The target was ferrous iron transport protein A from Bacillota.

Target sequence: MTLDQAQRGQVLQIRDIKEQRMRVQALRFGLTPGCTIQCVETLPAGPVIVRRNRQELALGRGLARLVVVEPAAAEDSGRS

Starting minibinder sequence: MSDAEKRQIAADVAREYPAVDIVIDVRAGTVRLESTNRRDLNRAWQALIDRLQARDPGWIIGKRLLPQ

This is the structural model for those sequences.
Amino acid sequence: MTLDQAQRGQVLQIRDIKEQRMRVQALRFGLTPGCTIQCVETLPAGPVIVRRNRQELALGRGLARLVVVEPAAAEDSGRS
Amino acid sequence: MSDAEKRQIAADVAREYPAVDIVIDVRAGTVRLESTNRRDLNRAWQALIDRLQARDPGWIIGKRLLPQ
Repeated sequence: MTLDQAQRGQVLQIRDIKEQRMRVQALRFGLTPGCTIQCVETLPAGPVIVRRNRQELALGRGLARLVVVEPAAAEDSGRS
Repeated sequence: MSDAEKRQIAADVAREYPAVDIVIDVRAGTVRLESTNRRDLNRAWQALIDRLQARDPGWIIGKRLLPQ
């Protein structure tokens, strides 16, 4: 899934960032494949807000669509 | 939006919130905000979201609250 589909509170792992320009931008804030981020807020017509390393980042929805993520196991949720 | 307009937006916000450090990188499309003042930090961050990112959604705008 992509970051624009995230819900508030989800912990996500970045799998890929599809475009070179965005990979460079994201690296400035320490975002690379394998990193874990937390979705702090989503606004239907606004940015996706994430937290990483005591920073909060606002990504426009166009950028959020370029970030491929997977749910990190929302720890201890959904145990069988 | 031109590079000069983007820099002017950041300069305007920096003037409105002098307690907030704002570093803009127009080439990278990033802005980094840092302050010890939580209220000013959040207000400056929101202003950049509204004035810059809304018109050019290819930007990442990050904030960090500094310890006192």

All structures and binding outcomes described here came from prediction, and none was measured.

I60→Q, made on the starting design as the first template, sharply decreased predicted affinity. In the binder's third strand, I60 had packed against target Q25, F29 and L63. Glutamine kept Q25 and F29 but exchanged L63 for L59. Placing a polar amide among these largely nonpolar side chains was probably costly.

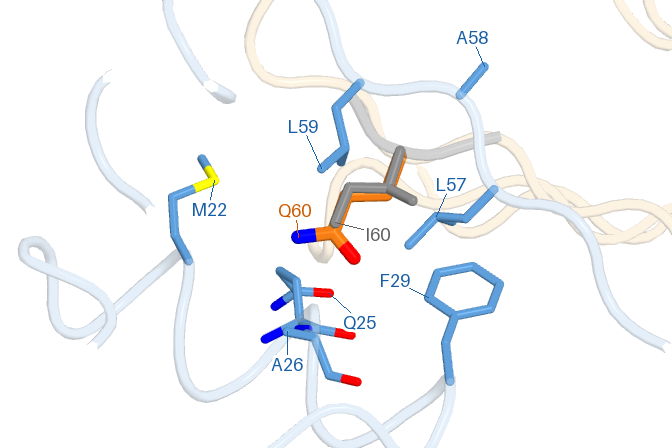
I60→Q near target Q25, F29 and L59, with the old side chain in gray, the new one in orange and target residues in blue. The close-ups each come from a single predicted structure, whose polar contacts are dashed; some don't hold up in repeat predictions, and the text doesn't count them.

G29→N left predicted affinity essentially unchanged. This position in the binder's second strand hydrogen-bonded to target Q25 through its backbone, which asparagine did just as glycine had. The template was kept.

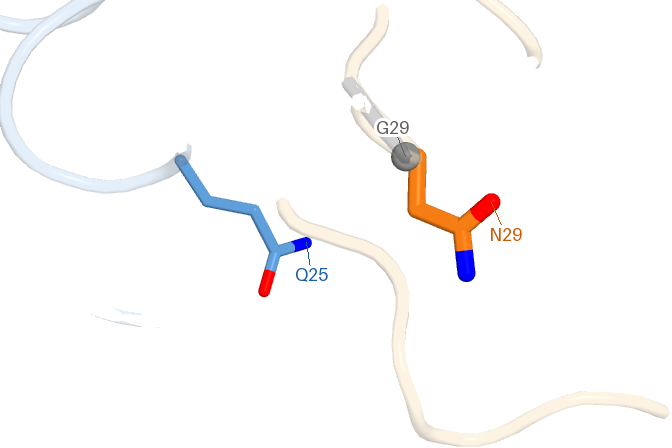
G29→N beside target Q25.

K63→T was predicted to impair binding. Lysine, in the binder's third strand, had joined target E56 through a backbone hydrogen bond, packing and a salt bridge. Threonine preserved the backbone pairing and added a hydrogen bond to the E56 main chain, but this apparently did not replace a long, positively charged side chain.

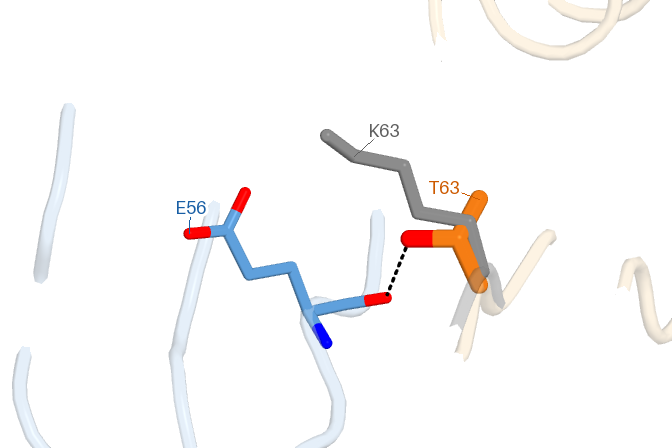
K63→T beside target E56.

With V23→E, predicted affinity stayed about level. Neither valine nor glutamate at this site in the binder's first strand made a persistent contact with the target, and the mutation was not retained.

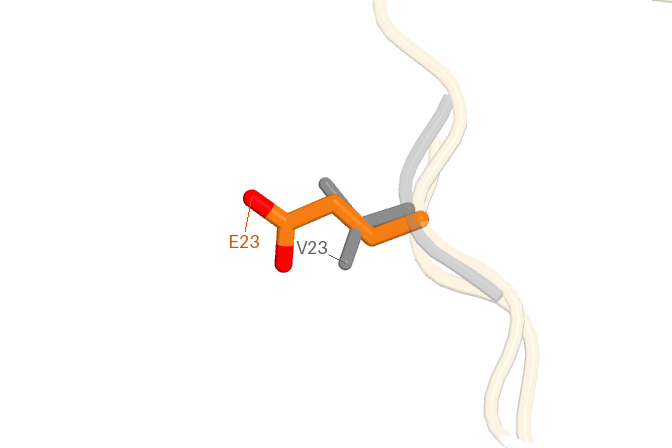
V23→E, with no target residue near enough to be drawn.

V23→E + W45→F increased predicted affinity, and the variant became the template. E23 again stayed clear of the target and had been neutral alone, which pointed to W45→F as the cause. In the binder's second helix, tryptophan had packed against target I49, E56, L57 and A58, whereas phenylalanine touched only I49 and A58. The smaller ring may have fitted more easily against the target strands, although the contacts alone did not explain the gain.

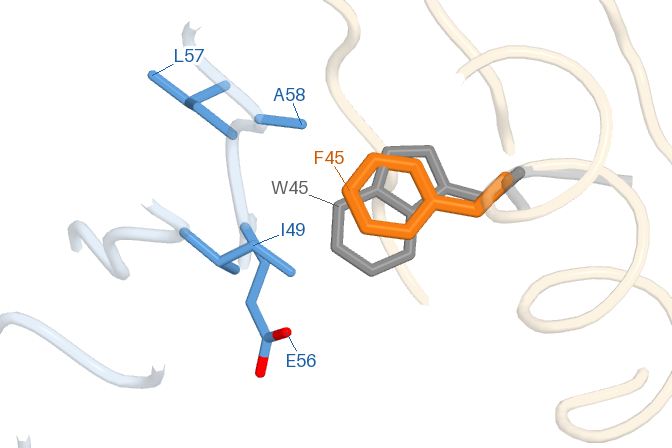
W45→F near target I49, E56, L57 and A58.

Predicted affinity decreased with I49→T. Binder I49, also in the second helix, had rested on target P47 and A58, and threonine reached only P47. A shorter, more polar side chain seemed to cover this nonpolar patch less well.

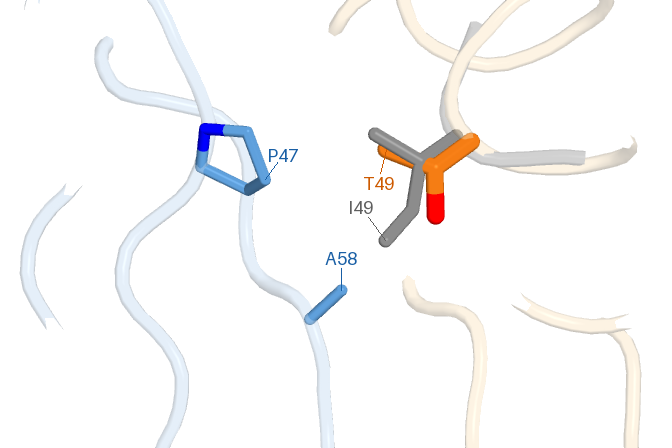
I49→T near target P47 and A58.

I60→L had no clear effect on predicted binding, so the template kept isoleucine. Leucine packed against target Q25 and F29 and traded L63 for L59, as glutamine had. Because the same trade was tolerated here, the earlier penalty more likely arose from polarity than from the loss of L63.

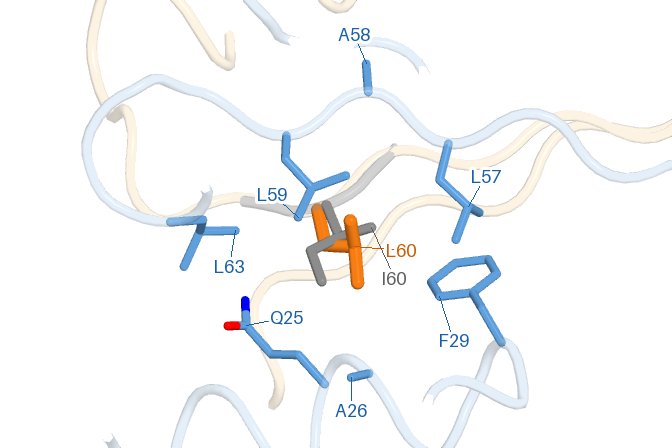
I60→L among target Q25, F29, L59 and L63.

I49→P was predicted to impair binding. Proline only grazed target P47 and A58, where isoleucine had packed, and a contact gained between binder F45 and target L57 did not compensate. As with threonine, poorer coverage of the patch was a likely cause, and proline may also have strained the helix.

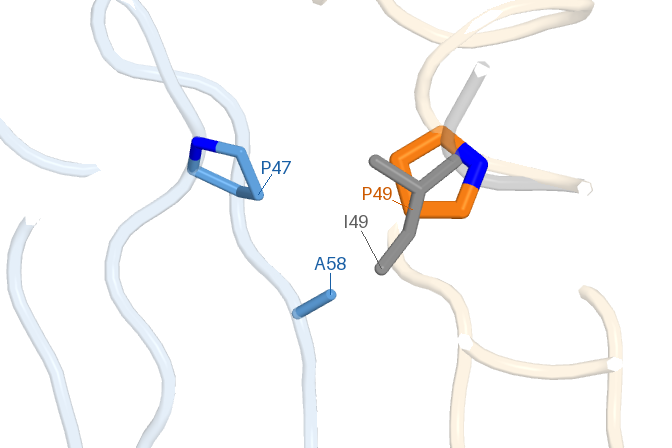
I49→P near target P47 and A58.

D25→S made little difference to predicted affinity and was not adopted. Aspartate in the binder's first strand had formed a salt bridge with target R28, which serine scarcely reached. That charge pair therefore appeared dispensable.

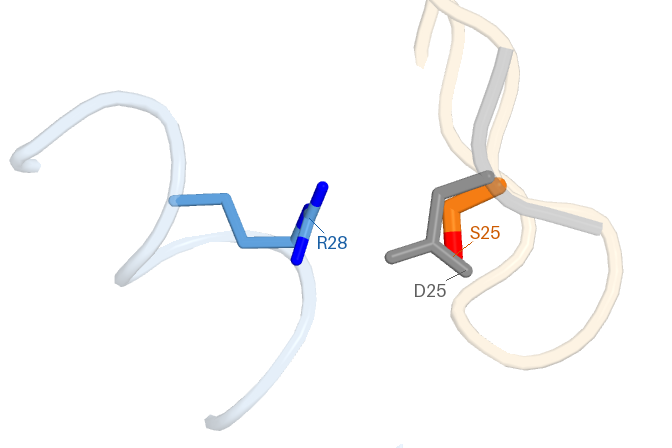
D25→S near target R28.

For I61→M, predicted affinity decreased. The backbone hydrogen bond from this third-strand position to target A58 survived, and binder I60 gained packing against target A26, so the contacts did not account for the result. A β-branched isoleucine may have supported the strand better than flexible methionine.

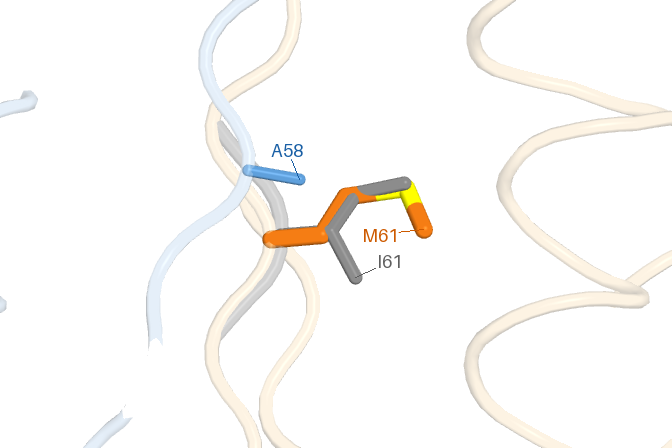
I61→M beside target A58.

G58→W was predicted to impair binding. This binder loop position kept its backbone hydrogen bond to target Q25, and tryptophan added packing against target G62, L63 and L66. The extra contact brought no benefit, possibly because the loop favored a conformation more accessible to glycine.

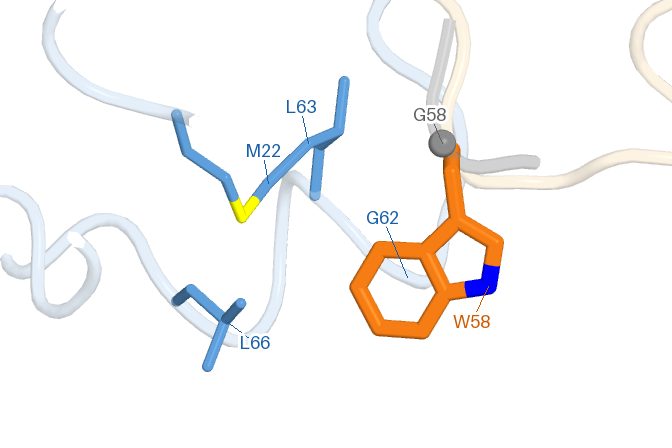
G58→W near target M22, G62, L63 and L66.

G29→R increased predicted affinity and was carried into the template. Arginine made the same backbone hydrogen bond to target Q25 as glycine and asparagine, while binder T30 lost its packing against that residue. No new contact explained the gain. Since asparagine had been neutral, simply replacing glycine was probably not enough.

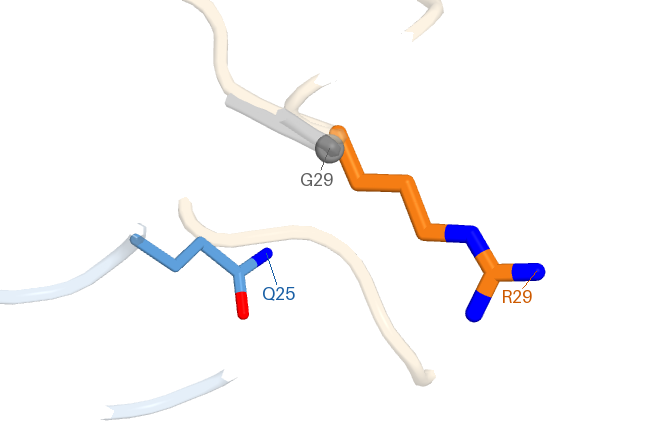
G29→R beside target Q25.

Predicted binding was much the same after A28→L. In this binder loop, alanine had packed against target R28 and hydrogen-bonded to Q25 through its backbone. Leucine kept both, added packing against target V24 and Q25, and restored the contact between binder T30 and target Q25. These additions appeared to matter little, and alanine stayed.

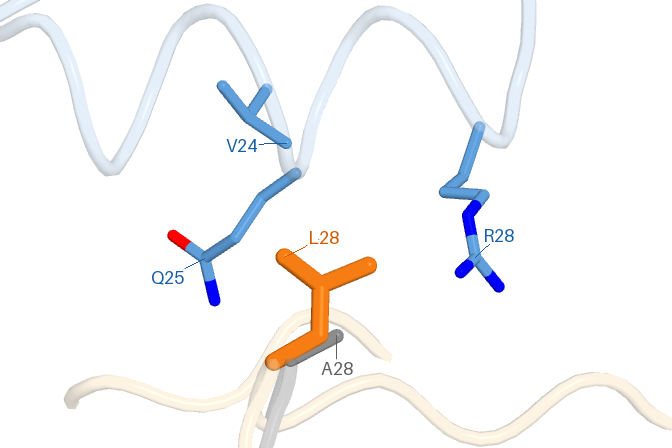
A28→L near target V24, Q25 and R28.

R32→F + G62→L decreased predicted affinity. Binder R32, in the second strand, had packed against target F29 and hydrogen-bonded to the backbone of R28, despite their like charges. Phenylalanine packed against both but lacked the hydrogen bond. In the third strand, leucine pressed against target F29 and L57, which glycine had only brushed. Binder A28 and R29 also lost their backbone bonds to target Q25, with A28 bonding to R21 instead. The added bulk may have displaced the binder, but neither mutation was tested alone.

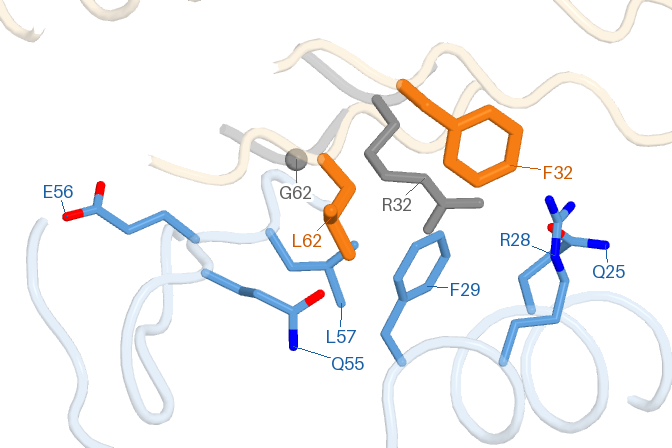
R32→F + G62→L near target R28, F29 and L57.

I61→D + K63→W caused a large decrease in predicted affinity. In the template, these binder positions paired through their backbones with target A58 and E56, and K63 supplied the salt bridge to E56. The variant could not be placed reliably on the target, so its contacts were unknown. Aspartate is a poor strand former and tryptophan cannot form a salt bridge, so either or both could have contributed.

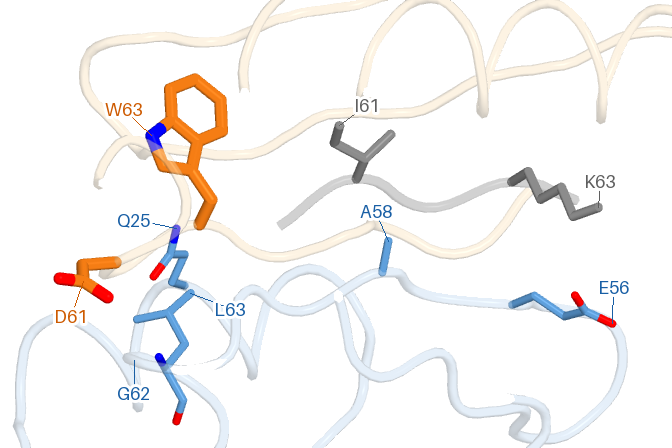
I61→D + K63→W laid onto the template's pose, near target E56 and A58.

D25→G + V31→F was predicted to impair binding. Glycine removed the salt bridge to target R28, while second-strand position 31 remained in marginal contact with target F29. Elsewhere, binder Q53 lost its hydrogen bond and packing with target A58 and touched G46. Because D25→S had been tolerated, the missing salt bridge was an unlikely sole cause. Either mutation might instead have disturbed the binder's sheet.

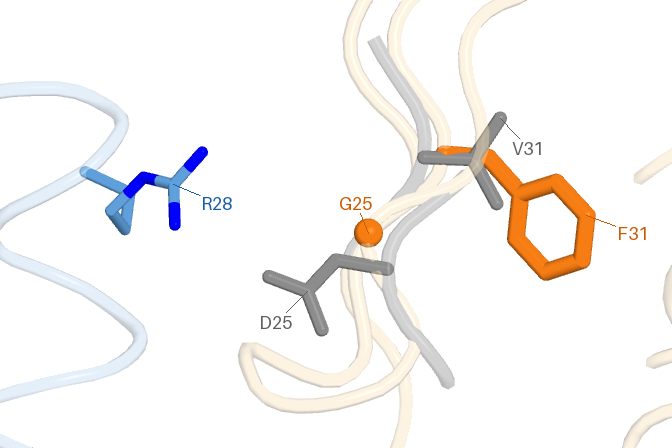
D25→G + V31→F near target R28.

W59→Y + Q68→N did not appreciably shift predicted affinity, and the template stood. Both aromatic residues at binder loop position 59 lay only lightly against target Q25, A58 and L63, and terminal residue 68 made no lasting contact in either form. Both mutations were conservative and peripheral.

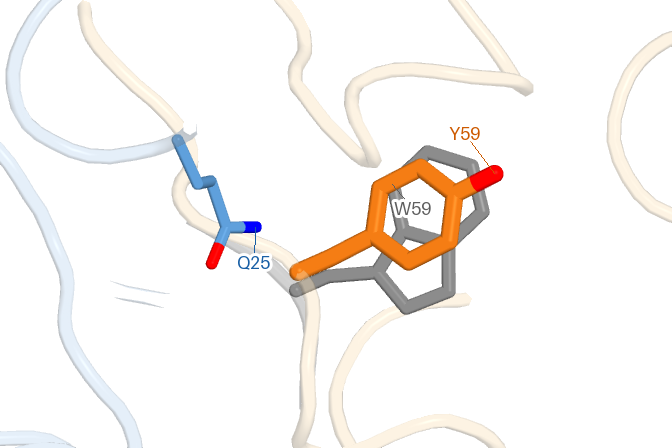
W59→Y near target Q25.

F45→P + Q53→G was predicted to impair binding severely. In the template, both binder residues packed against target A58, and Q53 hydrogen-bonded to its backbone. Neither replacement maintained contact with the target. Proline and glycine also tend to destabilize helices, so the second helix may have suffered, though their separate effects were not resolved.

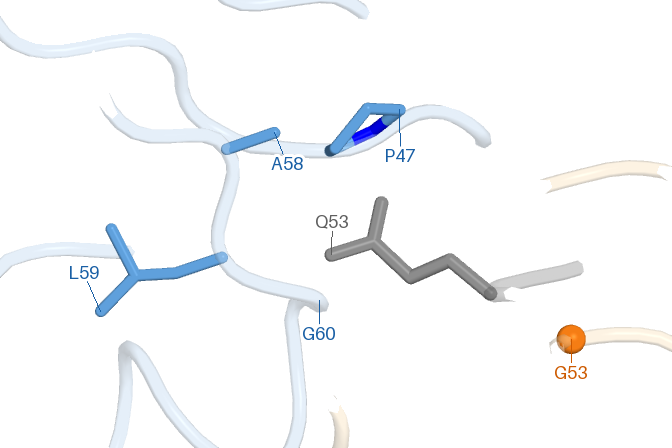
Q53→G near target P47, A58, L59 and G60.

The best design overall carried V23→E + G29→R + W45→F. It had higher predicted affinity than the starting design and a confidently modelled interface.

Final minibinder sequence: MSDAEKRQIAADVAREYPAVDIEIDVRARTVRLESTNRRDLNRAFQALIDRLQARDPGWIIGKRLLPQ

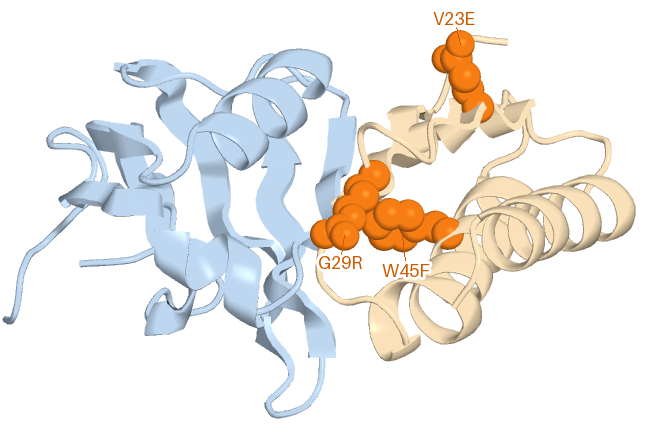
The final complex, with the target in pale blue, the binder in pale orange and side chains that differ from the start as orange spheres.

Taken together, the predictions favored a binder that paired its third strand with target E56 and A58 and covered the neighboring nonpolar surface. On that strand, they favored isoleucine or leucine at position 60 against target F29, isoleucine at 61, and lysine at 63 opposite E56. On the binder's second helix, phenylalanine was preferred to tryptophan at 45, and isoleucine suited position 49 over target P47 and A58. Q53 hydrogen-bonded to the A58 backbone, although its contribution was never isolated. Binder positions 28, 29 and 58 held target Q25 through their backbones, with arginine preferred at 29 and glycine at 58.

The predictions disfavored a polar residue at binder position 60, shorter side chains at 49, loss of the lysine at 63, and proline in the second helix. Extra bulk was not rewarded in the loops at 28 and 58, or at 32 and 62 together, while the salt bridge to target R28 appeared optional. Additional contacts alone were a poor guide to predicted affinity.